User: The target is a phosphate ABC transporter substrate-binding protein from Rhodoferax sp.: MTCMSRICIGLLTSLLALGSGHADVFVIASSDAPLQMVDIKDVQSLYMGRRRALKVGGQVQATDLPRNHPLRELFYTQLTGMSVAQVNSYWARLLFSGQSTPPITMADESNMAAYLKRTPSALGYASGPPAPSSGLKVVMVLKSASDATQGNAP

The starting design is a 94-residue minibinder: SRAMLYAMLRAILREMAKSRRIHREHKRQFGRYMRFLTRQLREALESGASEERIERIREKMRIAKRFFKNLVLSPEDTQRELGELWDMIARMLQ

Backbone model:
């Protein structure tokens, strides 16, 4: 996404947000991960560098997408309410003060999925639920406010 | 309308200034951190620290360099893209 695309998308999103329900983000891990379901505050703490471990499963390696990826923008909006610029500035402060290391950036969703499949201690996200036999599982769903009332209705 | 187009031009100018300010702050933070890590590395080498300690410092330097490169990969791209948007809107006002 370019800066021009962000400006245009921002205007269009404002007009379309009234009817949109496409904002779910799926937090995923290896099927072999000891995690079953995670709390949003635990995911926030992992992705914002406040914790390196979950109460179940021990240390967790958070993974991320490139800074301009639209799914990354949606993920942090749903997870923290922060813009990509705010997330990037937050991590610059933590990293360049030596306090924490940001999530590992994958090239794209496919690269992230492949990494998660071979790394049971890793956590990531996707734009849709992984296939049942893919080697990945959903450990949390980040729902938009407009999707919260629909639940699991097909 | 012409008023809406002028408002968009002002918003572009604000985004360009914001982008330059953010880039300068990130560059200062990165520079301070890299100088700190360079001192840590020198001290570790001089004291005969373990290879694991030395490699951890070097890995931090690599992570910081990669993050800064990716973080600011777009300052020139951002200025170019905003300039292109500016030119497009300016043509509409003619």
């Amino acid at each position: 996404m370019t800066c021009m695309s962000r400006i245009c998308i921002g205007l269009l999103t404002s007009l379309l947000a009234l009817g949109s329900g496409h904002a779910d983000v799926f937090v995923i891990a290896s099927s072999d991960a000891p995690l079953q379901m995670v709390d949003i505050k635990d995911v926030q703490s992992l992705y914002m560098g406040r914790r390196r471990a979950l109460k179940v499963g021990g240390q967790v390696q958070a993974t991320d997408l490139p800074r301009n990826h639209p799914l990354r923008e949606l993920f942090y909006t749903q997870l923290t309410g922060m813009s990509v610029a705010q997330v990037n500035s937050y991590w610059a402060r933590l990293l360049f003060s030596g306090q924490s290391t940001p999530p590992i950036t994958m090239a794209d969703e496919s690269n992230m999925a492949a990494y998660l499949k071979r790394t049971p201690s890793a956590l990531g996200y996707a734009s849709g639920p992984p296939a049942p036999s893919s080697g990945l599982k959903v450990v949390m769903v980040l729902k938009s406010a407009s999707d919260a009332t629909q639940g699991n209705a097909p | 309308s012409r008023a809406m187009l002028y408002a968009m031009l002002r918003a572009i100018l604000r985004e360009m200034a914001k982008s330059r300010r953010i880039h300068r702050e990130h560059k200062r933070q990165f520079g301070r951190y890299m100088r700190f890590l360079t001192r840590q590395l020198r001290e570790a080498l001089e004291s005969g620290a373990s290879e694991e300690r030395i490699e951890r410092i070097r890995e931090k330097m690599r992570i910081a360099k990669r993050f800064f490169k990716n973080l600011v990969l777009s300052p020139e791209d951002t200025q170019r893209e905003l300039g292109e948007l500016w030119d497009m809107i300016a043509r509409m006002l003619q």

Where do they meet?

Reply: The binder's two helices surround target Phe96, on a helical stretch that includes Asn88, Ser89, Trp91, Ala92 and Leu95. They also reach target loop residues Arg67, Gly98, Thr101 and Pro102. All structures and binding changes here are computed predictions, not observations.

User: True or false: Met88Glu in the binder is predicted to strengthen binding.

Reply: Binder Met88, in helix 2, has no steady target contact. False; predicted binding is essentially unchanged. The pose shifts, but glutamate finds no partner either, so the starting design stays.

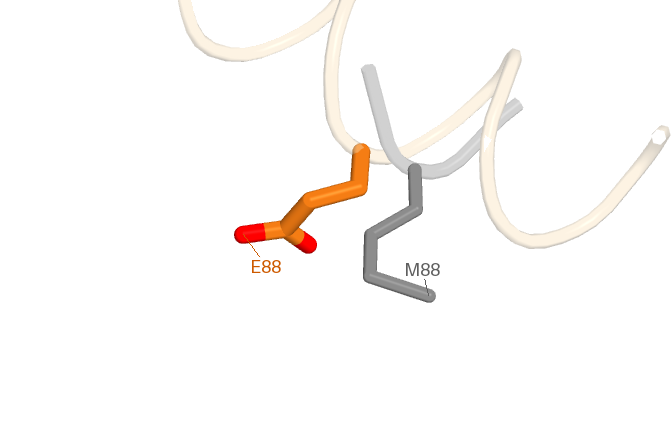
Met88Glu, with the old binder laid onto the new pose: old side chain gray, new orange, and no target residue (blue in other close-ups) near enough to draw. Here and below, any dashes link polar atoms that lie close in one sampled model; the description keeps to bonds found in a majority of the models.

User: Is Ala64Trp with Phe67Asn worth synthesizing, going by its predicted binding?

Reply: Both helix 2 residues touch target Phe96, and Phe67 also meets target Trp91, Ala92, Leu95 and Pro102. No, it is predicted to bind far worse, and no reliable pose emerges. Asparagine may leave this hydrophobic patch uncovered, tryptophan may crowd it, or both.

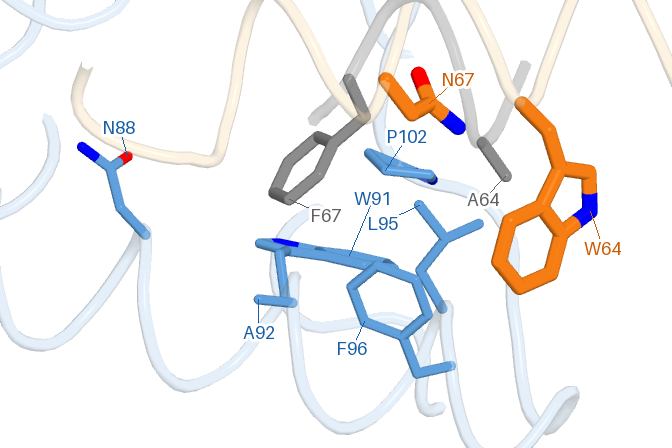
Ala64Trp and Phe67Asn with target Trp91, Ala92, Leu95, Phe96 and Pro102.

User: Should Ile63Tyr with Ala64Leu be avoided?

Reply: In helix 2, Ile63 rests against target Leu95 and Thr101, and Ala64 against target Phe96. Yes, predicted binding drops sharply, leaving no trustworthy pose. Both replacements add bulk where space may be tight, though neither is tested alone.

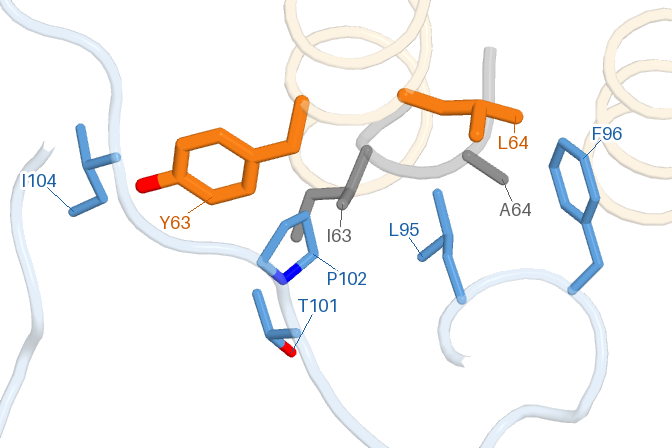
Ile63Tyr and Ala64Leu with target Leu95, Phe96 and Thr101.

User: Is computed binding diminished with Leu82Tyr and Leu85Gln?

Reply: Further along helix 2, Leu82 has no lasting contact and Leu85 grazes target Ile7. No, modelled binding is about the same, and the starting design stays. In a shifted pose, Tyr82 is unengaged and Gln85 meets target Cys8. Binder Leu71 leaves target Asn88 and, along with Leu73, reaches target Arg67, apparently an even trade.

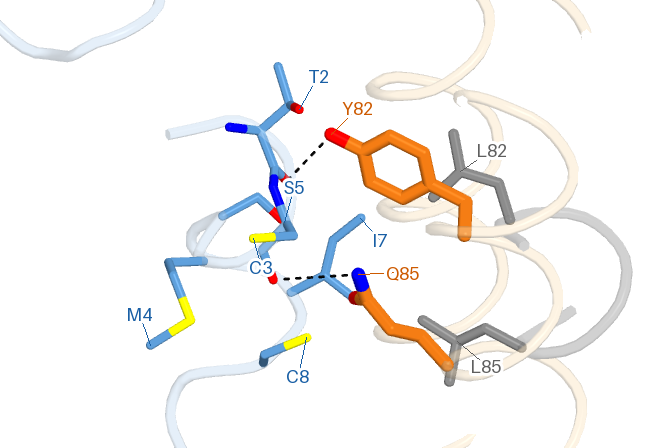
Leu82Tyr and Leu85Gln with target residues including Ile7 and Cys8.

User: I wonder whether Leu9Gln with Ile22Thr is expected to make a weaker binder.

Reply: In helix 1, Leu9 makes no steady contact and Ile22 brushes target Ser89. Not weaker; it is predicted to be stronger, and becomes the best design so far, carrying both replacements forward. The pose shifts, yet Gln9 remains unengaged and Thr22 still only brushes Ser89, so these contacts don't explain the gain.

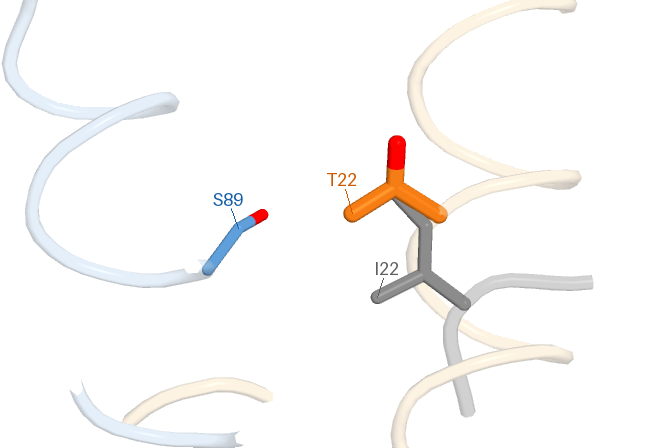
Ile22Thr with target Ser89.

User: True or false: Leu71Trp with Arg80Ile strengthens modelled binding.

Reply: In helix 2, Leu71 lies against target Arg67 and Asn88, while Arg80 has no regular partner. False; predicted binding weakens against the best design so far. The pose moves, Trp71 meets target Arg72 instead, and Ile80 stays unengaged. The large ring may fit poorly in leucine's place, although Arg80Ile could contribute.

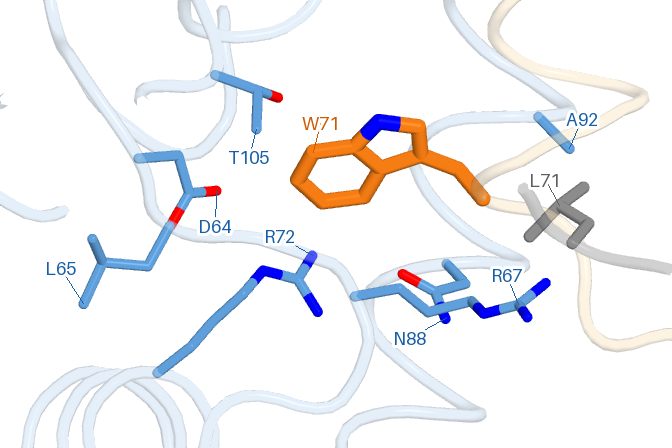
Leu71Trp with target Arg67, Arg72 and Asn88.

User: Is Ile12Tyr with Phe67Arg worth making if my goal is higher predicted affinity?

Reply: Ile12, in helix 1, touches target Leu11, and Phe67 covers the hydrophobic patch around target Leu95 and Phe96. No, it is expected to bind far worse, with no dependable pose. Burying arginine's charge there is a plausible cause, but the tyrosine's effect can't be separated.

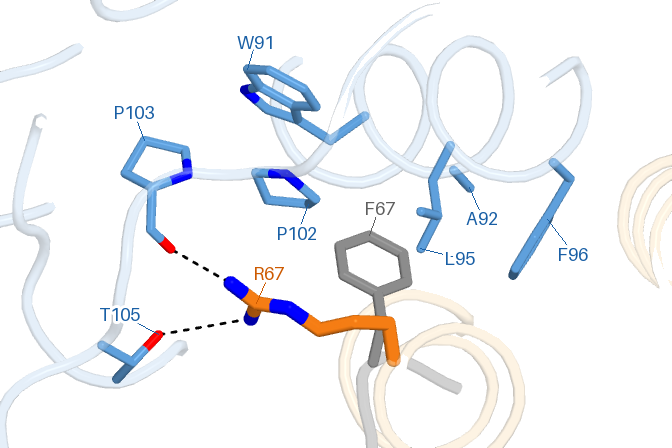
Phe67Arg with target Trp91, Ala92, Leu95, Phe96 and Pro102.

User: Should Asn70Leu be avoided?

Reply: Asn70, in helix 2, has a backbone hydrogen bond with target Arg67 in the starting design, but only grazes it in the best design so far. Yes, computed binding falls steeply, and the pose becomes uncertain. So light a contact doesn't explain that loss; perhaps a polar side chain suits this spot beside a charged residue.

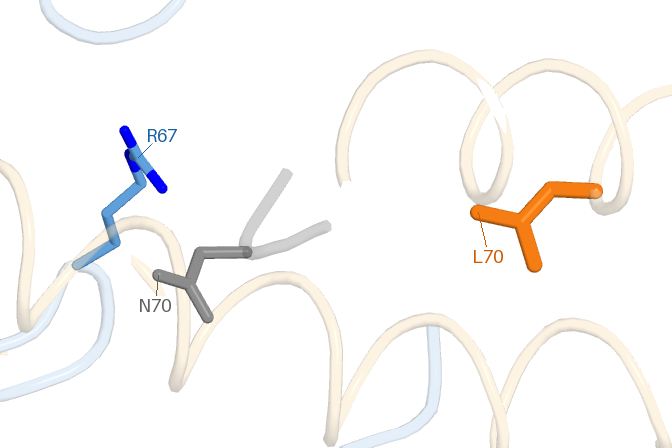
Asn70Leu, laid onto the earlier design's pose, with target Arg67.

User: Is modelled binding diminished with Ser74Asp and Glu76Leu?

Reply: Neither helix 2 residue has a steady target contact. No; predicted binding is enhanced, and both replacements join the best design so far. In a shifted pose, Asp74 forms a salt bridge with target Arg67 and a hydrogen bond to target Asn88. Binder Asp77 also pairs with Arg67, while Leu76 stays unengaged. Complementary charge probably helps, though Asp74 isn't tested alone.

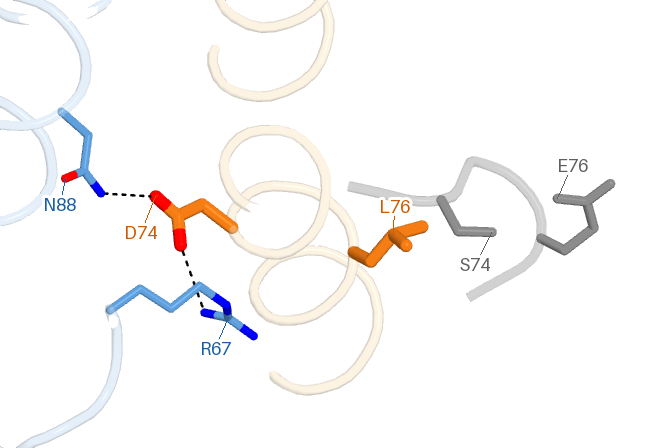
Ser74Asp and Glu76Leu with target Arg67 and Asn88, the old binder laid onto the new pose.

User: Is Leu71Met expected to make this a weaker binder?

Reply: Binder Leu71 now rests on target Asn88. Yes, a weaker binder is predicted. Met71 reaches target Pro66, Arg67, Arg72 and Thr105, with backbone hydrogen bonds to Arg67 and Asn88. But the pose shifts, and the binder loses Asp74's hydrogen bond and Asp77's salt bridge, which may be worth more than the added contacts.

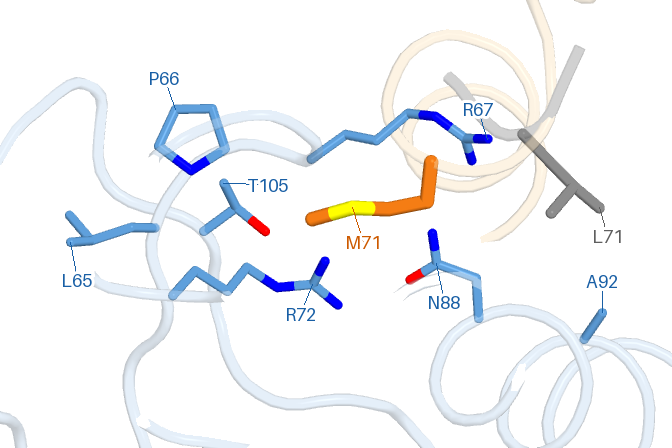
Leu71Met with target Pro66, Arg67, Arg72, Asn88 and Thr105.

User: True or false: Phe67Leu with Leu85Met strengthens predicted binding.

Reply: Phe67 spans target Trp91, Ala92, Leu95, Phe96 and Pro102, while Leu85 skims target Cys8. False; modelled binding gets weaker. Leu67 keeps most of the patch, trading Pro102 for target Asn88, and Met85 is unengaged. Some neighbours gain contacts, but binder Ala64 and Phe68 lose target Phe96, and binder Tyr33 loses target Gly98. Leucine may fill the patch less well than a ring, though Met85 could matter too.

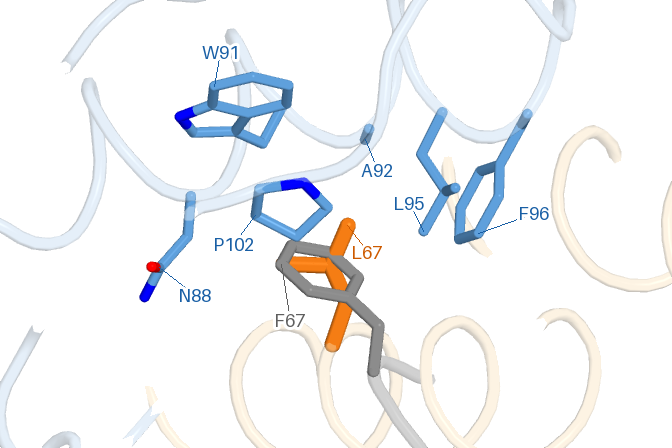
Phe67Leu with target Asn88, Trp91, Ala92, Leu95, Phe96 and Pro102.

User: Is Phe30His with Tyr33Trp worth synthesizing, judging by its computed affinity?

Reply: Both helix 1 rings touch target Phe96, and Tyr33 also meets target Gly98. Probably not; predicted binding looks unchanged, so neither is kept. The new rings preserve those contacts and Trp33 adds target Ser97, suggesting that this edge accepts different aromatics.

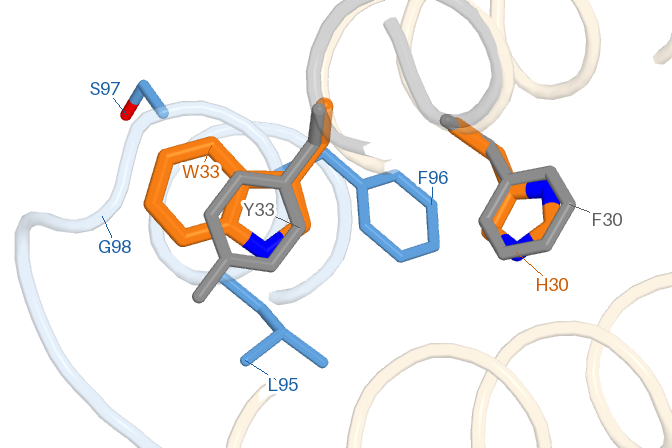
Phe30His and Tyr33Trp with target Leu95, Phe96, Ser97 and Gly98.

User: Should Ile63Leu with Met92Phe be avoided?

Reply: Ile63 contacts target Leu95 and Thr101, while binder Met92, near the end of helix 2, has no steady partner. Not necessarily; the pair is neutral in the predictions, though it isn't carried forward. Leu63 keeps both contacts, probably because its size is similar, and Phe92 adds none.

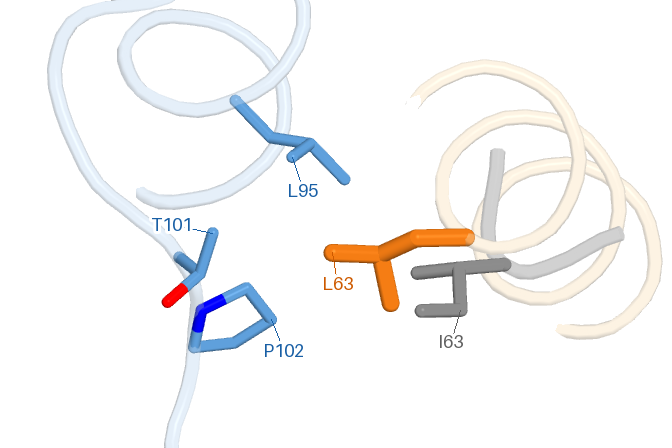
Ile63Leu with target Leu95, Thr101 and Pro102.

User: Is computed binding diminished with Leu71Ala?

Reply: Binder Leu71 still lies against target Asn88. Yes, predicted binding is diminished. Ala71 holds no steady contact. Binder Asn70 and Asp74 gain contacts with target Arg67, but binder Leu73 loses it, and binder Phe67 loses target Pro102. With tryptophan and methionine also faring worse, leucine's particular shape seems to help seat the helix.

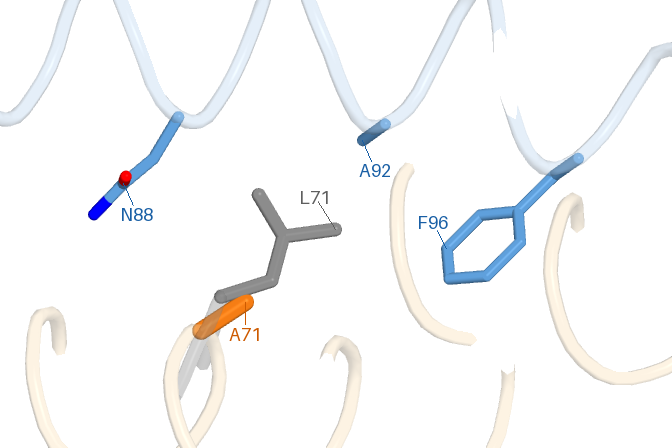
Leu71Ala with target Asn88, Ala92 and Phe96.

User: Can you tell me whether Pro75Phe is expected to make a weaker binder?

Reply: Pro75, in helix 2, has no lasting target contact. Not weaker; predicted binding is stronger, making this the best design so far. Phe75 is also unengaged, but binder Asn70 now rests on target Arg67 and binder Leu71 on target Phe96. Proline lacks the backbone hydrogen that helices use for bonding, so removing it may let its neighbours settle better.

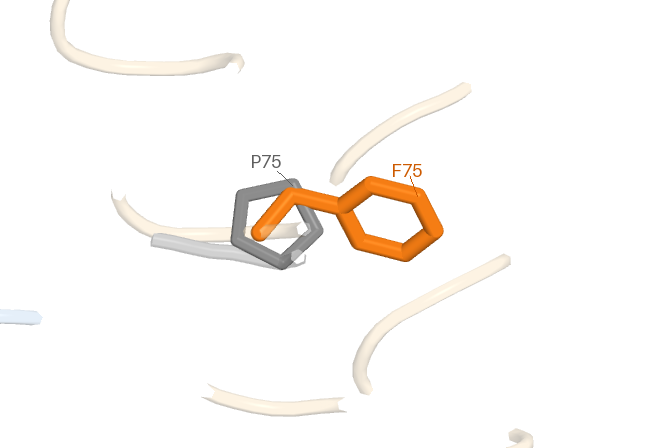
Pro75Phe, with no target residue near enough to draw.

User: Which design is best overall?

Reply: The one carrying Leu9Gln, Ile22Thr, Ser74Asp, Pro75Phe and Glu76Leu has a confidently modelled interface and is predicted to bind far better than the start: SRAMLYAMQRAILREMAKSRRTHREHKRQFGRYMRFLTRQLREALESGASEERIERIREKMRIAKRFFKNLVLDFLDTQRELGELWDMIARMLQ

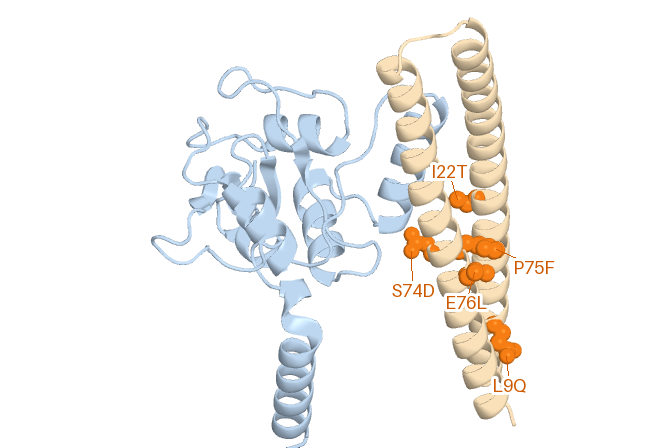
The final complex, target pale blue and binder pale orange, with side chains that differ from the start as orange spheres.

User: What does this target want from a binder?

Reply: The predictions favor hydrophobic cover around target Leu95 and Phe96. On the binder, that means phenylalanine at 67, isoleucine or leucine at 63, a small Ala64, and rings at 30, 33 and 68, though the evidence comes from paired replacements and Phe68 is never varied. Binder His26, hydrogen-bonded to target Ser89, and Gln29, against target Phe96, are likewise untested.

Beside target Arg67 and Asn88, they favor binder Asn70, Leu71 and acidic side chains at 74 and 77, with phenylalanine over proline at 75. They argue against leucine at 70 and tryptophan, methionine or alanine at 71, and, less directly, against polar, charged or smaller residues at 67 and extra bulk at 63 and 64.